# Fitting a nanobody to dihydroneopterin aldolase

How does a binder grip a surface where charged side chains lie among small, polar ones? This site on dihydroneopterin aldolase, from an unclassified member of the Methanosarcinaceae, spreads across β-strands and neighboring helices. Covering its polar groups displaces water, so a nanobody has to offer hydrogen bonds as well as a close fit. All structures and binding outcomes here are computed, and none is measured.

Target sequence: MSPESLSDRDRALFEAGIKLGTLYHQFVGTPVNLKTAAAVETAMAQSISVQPFAESVSVHLDRDMIGNELDRTFGYTEVKGKMITAELKIRVGKCTVTAALALDGAMDYPLMKIIDISEE

Starting nanobody: QVQLVESGGGLVRPGGSLRLSCAASGSIFSTLLLGWYRQAPGKQRELVARIFPLGLTTYADSVKGRFTISRDNAKNAVYLQMNSLKPEDTAVYYCNALPAVGSDEQYWGQGTQVTVSS

The predicted pose of the binder on its target:
Amino acid sequence: MSPESLSDRDRALFEAGIKLGTLYHQFVGTPVNLKTAAAVETAMAQSISVQPFAESVSVHLDRDMIGNELDRTFGYTEVKGKMITAELKIRVGKCTVTAALALDGAMDYPLMKIIDISEE
Amino acid sequence: QVQLVESGGGLVRPGGSLRLSCAASGSIFSTLLLGWYRQAPGKQRELVARIFPLGLTTYADSVKGRFTISRDNAKNAVYLQMNSLKPEDTAVYYCNALPAVGSDEQYWGQGTQVTVSS
Repeated sequence: MSPESLSDRDRALFEAGIKLGTLYHQFVGTPVNLKTAAAVETAMAQSISVQPFAESVSVHLDRDMIGNELDRTFGYTEVKGKMITAELKIRVGKCTVTAALALDGAMDYPLMKIIDISEE
Repeated sequence: QVQLVESGGGLVRPGGSLRLSCAASGSIFSTLLLGWYRQAPGKQRELVARIFPLGLTTYADSVKGRFTISRDNAKNAVYLQMNSLKPEDTAVYYCNALPAVGSDEQYWGQGTQVTVSS
């Protein structure tokens, strides 16, 4: 099967993966504290929302983790993968994919996964 | 703003079940992060479960597999189904809401008591 014949579902899944990966890797390492976390969430969400196929994006940074990890001298930490919970909806044609990034407690790992696939 | 009212608390024996409900009024419900927190006497308030606008759920390790959070946007309600209850689950349970992105403004209900006792 050639790339030109990929279904809307194939394309939506690919876009969901790229956007979650981008969200994670572009923002892990970003300086953050309790005063700036809301602004960082907005930047993260908007960086995805301006791209094609993104219908909605929600991003939450765990304030307890941020607060507990603040450097005692400089008063900030860096965004870490375990701090991020994100939910995004991707639409290509008639296919909508919901995808998420969240800490999996059993694996202790910021896991990216597909939550739902809906076709009209 | 958002007003939250919990219901469904009570006394139940270990192994039993309860369903908590939280009715929301005011602002746009469907865009909120919704959650349940609990606070036992002498302990800090802790997150129990959270549900995102599109249905993503997260749970505290202590309740995973036993509790289920859900939301009904048509009724402006969030629920916590609590199964296999243990004495350690005894606490005041609070409904919580906050915007999904870019705000530290949180809204809290008044709380509902859950007591698990023999």

Numbering runs sequentially along each chain, with no antibody scheme. At the start, the binder's L33, R50 and F52 gather around target H60, while the backbone of its residues 54 to 56 hydrogen-bonds to target E87. In CDR3, G102 bonds to target E41 and D104 forms a salt bridge with target R63.

Every substitution is in the nanobody. Each mutant is made from, and compared with, the best design so far, called the incumbent.

## L54V

What does a shorter side chain do at this CDR2 position? L54V is about as likely to bind, by the model, so the incumbent stays. Valine keeps leucine's backbone bond to target E87 and its packing against target E87, K89 and T98, while binder L56 picks up target I115. Either aliphatic residue seems to fit.

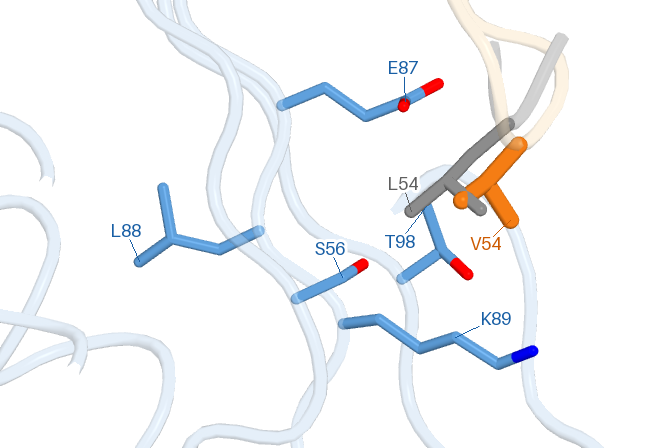
L54V beside target E87, K89 and T98, with the old side chain gray, the new one orange and target residues blue. Throughout, dashed lines are the polar contacts of just the one model drawn; the description keeps to bonds found in a majority of the models.

## V101S

How does a hydroxyl compare with a methyl group in CDR3? The calculation favors V101S, which becomes the incumbent. Valine rests against target E41, A45 and S58, whereas serine hydrogen-bonds to the backbone of target V59. A polar partner for that backbone is probably worth more than the packing given up.

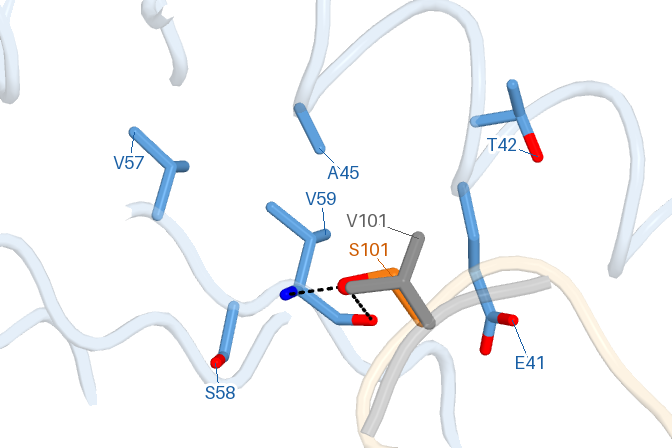
V101S among target E41, A45, S58 and V59.

## L98Y

What follows from an aromatic ring at CDR3 position 98? L98Y is expected to be a weaker binder and is set aside. Leucine only grazes target H60; tyrosine lies against target H60 and E41 and hydrogen-bonds to E41 and R63. Binder F52 also reaches target S58. However, S101 loses its bond to target V59, and G102 switches from target E41 to T42. Those losses may outweigh the gains here.

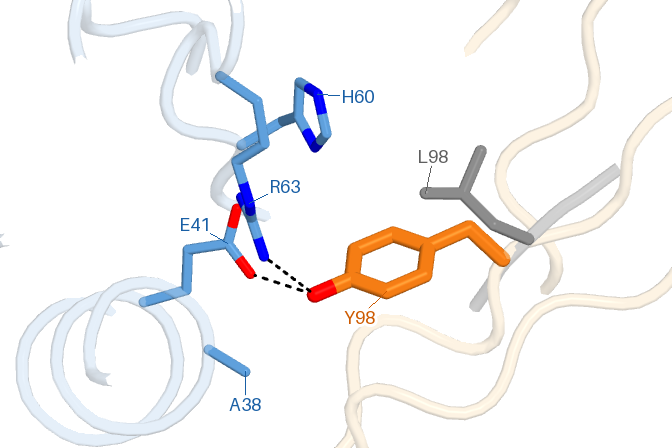
L98Y with target E41, H60 and R63.

## L98K + S101V + E105A + Q106E

How do these CDR3 substitutions fare together? They are predicted to destabilize the complex and are dropped. K98 skims target H60 as leucine does, and positions 105 and 106 make no lasting contact. V101 trades serine's hydrogen bond for packing on target E41 and S58, a plausible cost that this group cannot isolate.

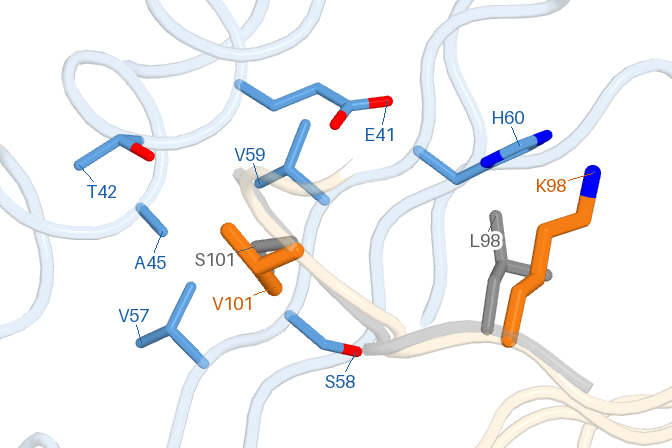
S101V and L98K near target E41, S58, V59 and H60.

## L34M

Does methionine differ from leucine at this CDR1 position? The calculation is essentially indifferent to L34M, and the incumbent remains. Neither hydrophobic side chain has a steady partner on the target.

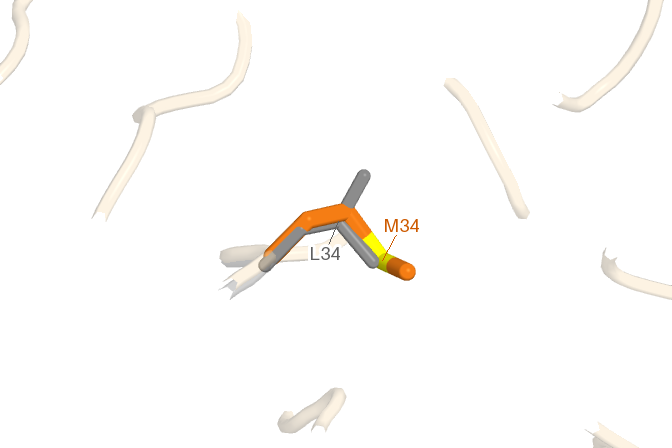
L34M, with no target residue close enough to draw.

## I28S + L34M + T57A + Q106D

What comes of editing all three CDRs at once? This mutant is more likely to bind, by the model, and all four substitutions carry forward. None of these positions touches the target steadily, before or after, although binder F52 gains contact with target S58. The effect may be indirect, perhaps through loop shape. The contacts do not settle it, and no single substitution can take the credit.

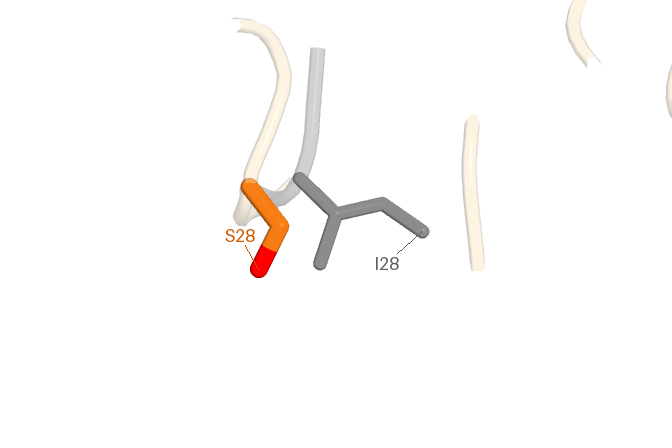
I28S, with no target residue near enough to show.

## S28D + A57T + L98E + S101V

What about two new acids and two reversions? The calculation strongly disfavors the combination, which is discarded. The nanobody shifts on the target: V101 now meets target A102, D104, L111 and K113, and T57 makes a backbone bond to target K89. D28 and E98 have no steady partners. The binder's G102 and D104 lose their links to target E41 and R63, and the new contacts apparently cannot compensate.

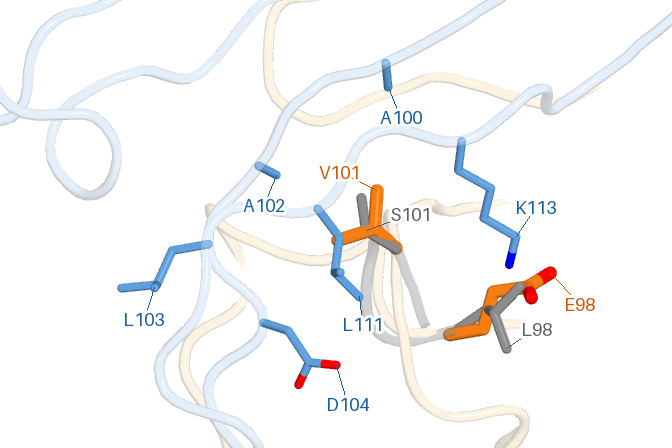
S101V and L98E with target A102, D104, L111 and K113, the old binder laid onto the new pose.

## G102E

What happens when this CDR3 glycine acquires a charged side chain? G102E is expected to be a much weaker binder and is not kept. Glycine's backbone bond to target E41 gives way to packing on target A38 and A39. The S101 hydrogen bond and the binder's D104 salt bridge also vanish. Glutamate may crowd the helix or be repelled by target E41, displacing the loop.

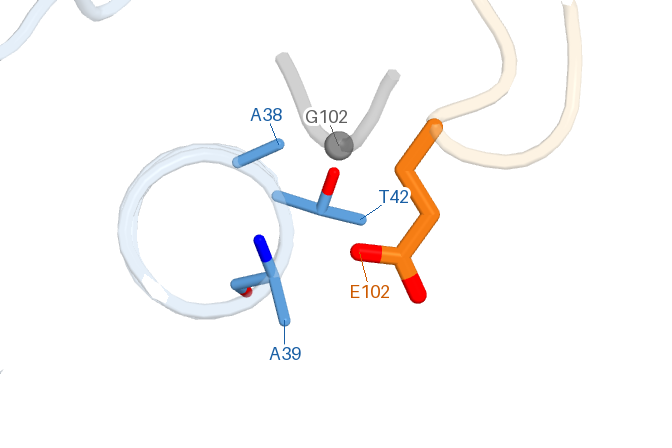
G102E near target A38, A39 and T42, the old binder laid onto the new pose.

## F52N + P53S + G55H + S103H

How does a more polar set of loop residues perform? The mutant is far less likely to bind, by the model, and the incumbent stands. No reliable placement on the target emerges. In the incumbent, F52 covers target S58, H60, T85 and E87, and G55 bonds to E87; P53 and S103 make only glancing contact. Losing the ring or reshaping the CDR2 turn could each be responsible.

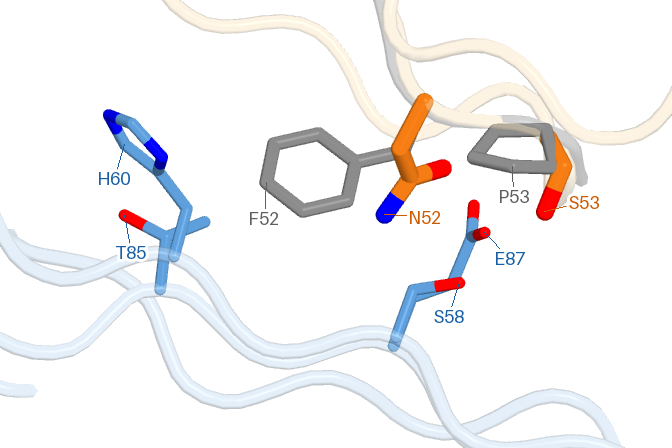
F52N and P53S on the earlier pose, with target S58, H60, T85 and E87.

## L54W

How does tryptophan compare with leucine at 54? L54W is heavily disfavored by the calculation and goes no further. Leucine nestles against target E87, K89 and T98, but with tryptophan the model cannot confidently position the nanobody. Since valine is tolerated, the ring is probably too bulky to let the backbone reach target E87.

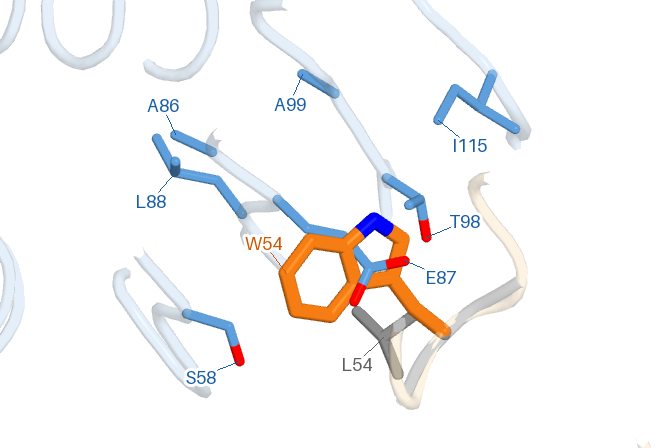
L54W on the earlier pose, with target E87, L88 and T98.

## R50G + P53G + L54S + G102D

What results from smaller CDR2 residues plus an acid in CDR3? This mutant is expected to be a far weaker binder and is rejected. Its binding geometry is uncertain. It removes the R50 side chain that bonds to target H60, the leucine that covers target K89 and T98, and the glycine beside target E41. Added glycines may also loosen CDR2, but these effects cannot be separated.

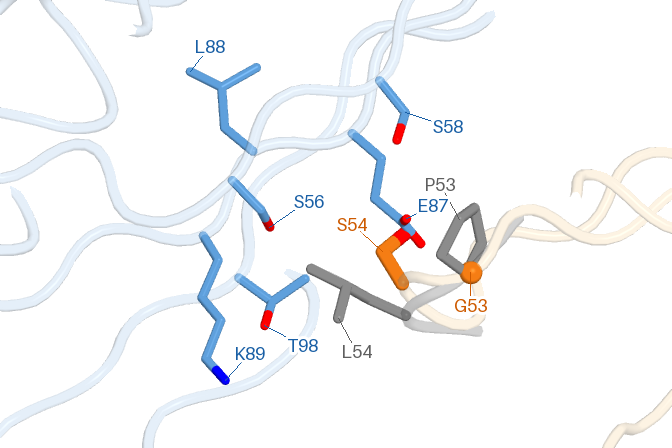
L54S and P53G on the earlier pose, with target S58, E87, K89 and T98.

## L56H

What does histidine do at CDR2 position 56? L56H is predicted to destabilize the complex, so leucine stays. The backbone bond to target E87 survives, as does packing on target E87 and A100, but contact moves from target I115 to A102. This nonpolar patch probably suits leucine better than a polar ring.

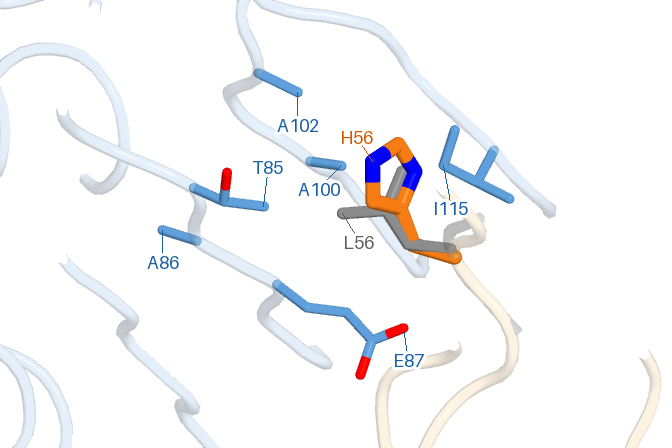
L56H with target E87, A100, A102 and I115.

## F52L + L54V + G55A + G102R

How do three aliphatic substitutions combine with an arginine? The calculation disfavors them by a wide margin, and none is retained. No dependable pose is found. L54V is neutral alone in the starting design, so suspicion falls on losing the F52 ring and replacing the glycines that bond to target E87 and E41.

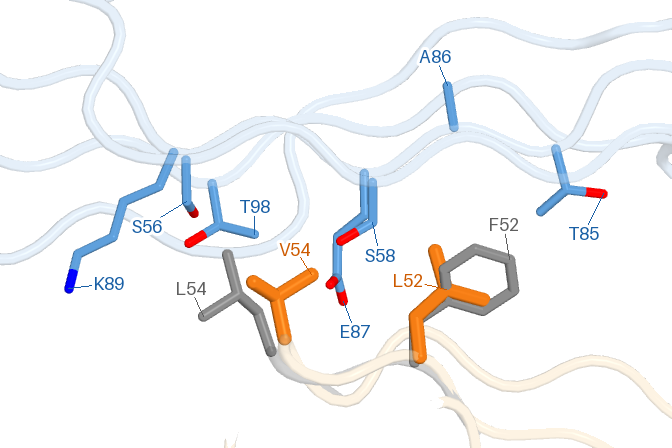
L54V and F52L on the earlier pose, with target S58, T85, E87 and K89.

## S101V

What does valine at 101 do on its own in this incumbent? S101V is less likely to bind, by the model, and serine remains. Valine leans on target E41, T42 and A45 in place of the bond to target V59. This mirrors V101S and again suggests that the hydroxyl is the better match.

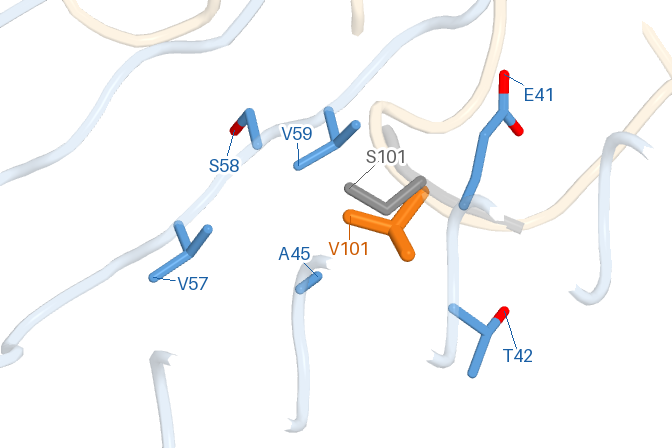
S101V with target E41, T42, A45 and V59.

## L33S + L54H + S101R + G102F

What if one contact residue shrinks while three grow? A much weaker binder is expected, and the incumbent holds. The model settles on no convincing arrangement. L33S shortens a side chain lying on target H60, while the larger residues replace those bonded to target E87, V59 and E41. Crowding is plausible, though no one substitution can be blamed.

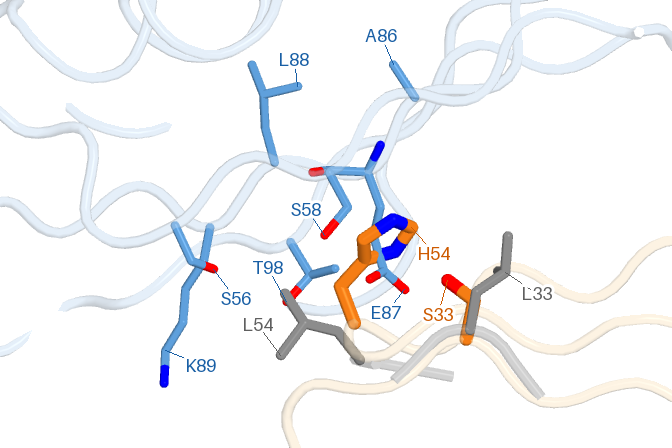
L54H and L33S on the earlier pose, with target E87, K89 and T98.

## L98Y

How does tyrosine fare now that the incumbent carries I28S + L34M + T57A + Q106D? This time L98Y is predicted to stabilize the complex, and it is adopted. Where leucine hardly reaches target H60, the ring again packs on target H60 and E41, with hydrogen bonds to E41 and R63. Again S101 loses its bond and G102 moves to target T42. Such similar contacts do not explain the opposite outcome; the surrounding sequence seems to matter.

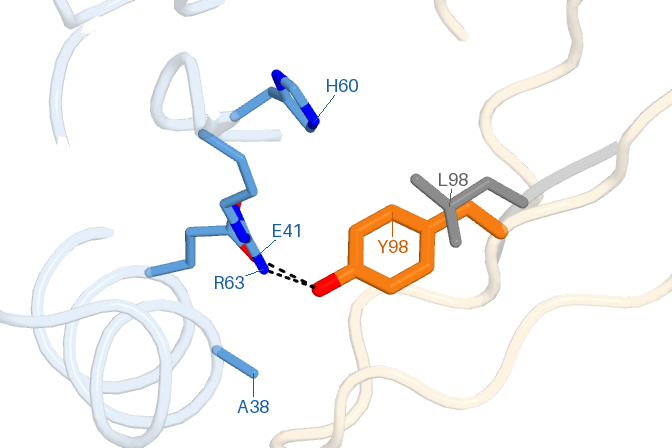
L98Y beside target A38, E41, H60 and R63.

## L56P

What does proline do in this stretch of CDR2? L56P is much less likely to bind, by the model, and is left behind. Leucine packs on target E87 and A100 and bonds to E87 through its backbone, whereas the mutant has no trustworthy pose. Proline lacks an amide hydrogen and restricts the backbone, either of which could disrupt that bonding.

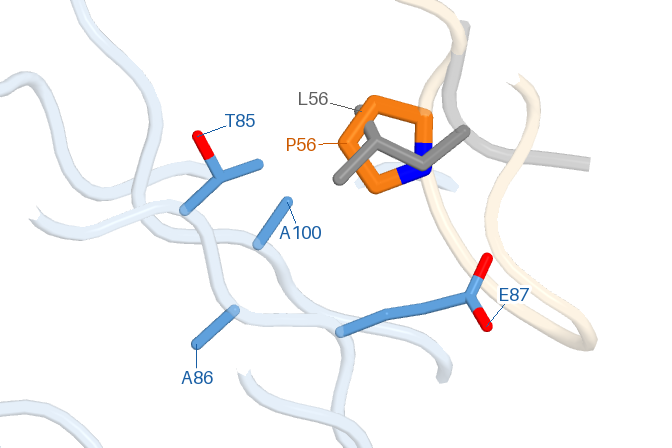
L56P on the earlier pose, with target T85, E87 and A100.

## F52N

What is the effect of asparagine at 52 by itself? The calculation strongly disfavors F52N, so phenylalanine stays. Without the ring spanning target S58, H60, T85 and E87, the nanobody cannot be placed with confidence. Even these polar residues apparently need a broad, flat partner, which a small amide cannot supply.

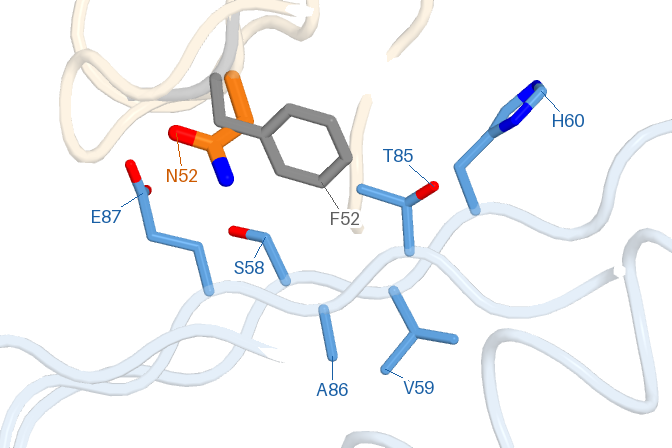
F52N on the earlier pose, with target S58, H60, T85 and E87.

## S103D

How does aspartate compare with serine at CDR3 position 103? S103D is expected to be a weaker binder and is not adopted. Serine brushes target A38, and aspartate has no steady contact. So small a change explains little, though repulsion from target E41 or the binder's own D104 is possible.

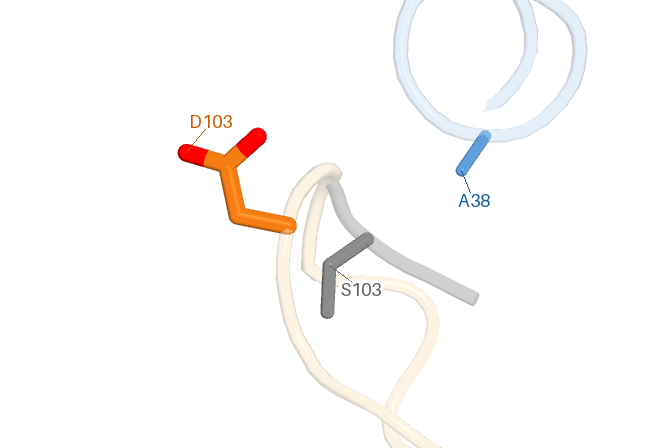
S103D near target A38.

## The resulting design

The best design overall carries I28S + L34M + T57A + L98Y + V101S + Q106D. It has a confidently modelled interface and is far more likely to bind, by the model, than the starting nanobody.

Final nanobody: QVQLVESGGGLVRPGGSLRLSCAASGSSFSTLLMGWYRQAPGKQRELVARIFPLGLATYADSVKGRFTISRDNAKNAVYLQMNSLKPEDTAVYYCNAYPASGSDEDYWGQGTQVTVSS

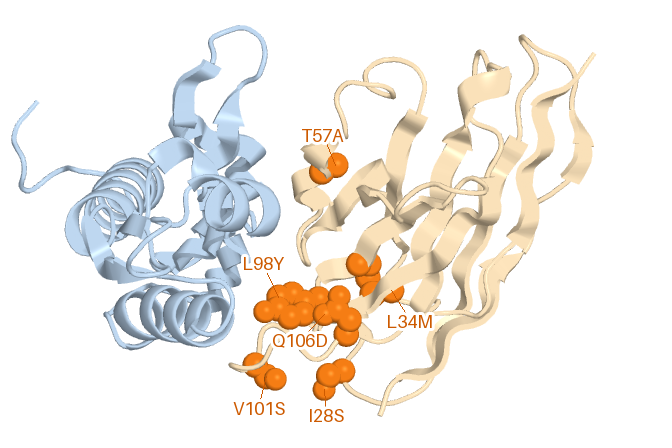
The whole final complex, with the target pale blue, the binder pale orange and side chains that differ from the start as orange spheres.

## What this target wants

On the target's strands, the predictions favor an aromatic F52 across target S58, H60, T85 and E87, with L33 and R50 also meeting H60. The backbone of binder residues 54 to 56 should stay bonded to target E87, with leucine or valine at 54, glycine at 55 and leucine at 56. L33, R50 and G55 are changed only in groups, so their individual importance is less certain.

Toward the helices, the predictions favor glycine at 102, the binder's D104 paired with target R63, and Y98 bridging target E41 and R63, though tyrosine helps only in the background carrying I28S + L34M + T57A + Q106D. Serine is preferred to valine at 101 in the designs with L98, but its hydrogen bond is absent once Y98 is present.

The calculations argue against asparagine at 52, tryptophan at 54, histidine or proline at 56, glutamate at 102 and aspartate at 103. They favor broad packing and well-placed hydrogen bonds, made by loops with enough room to bring their backbones close to the target.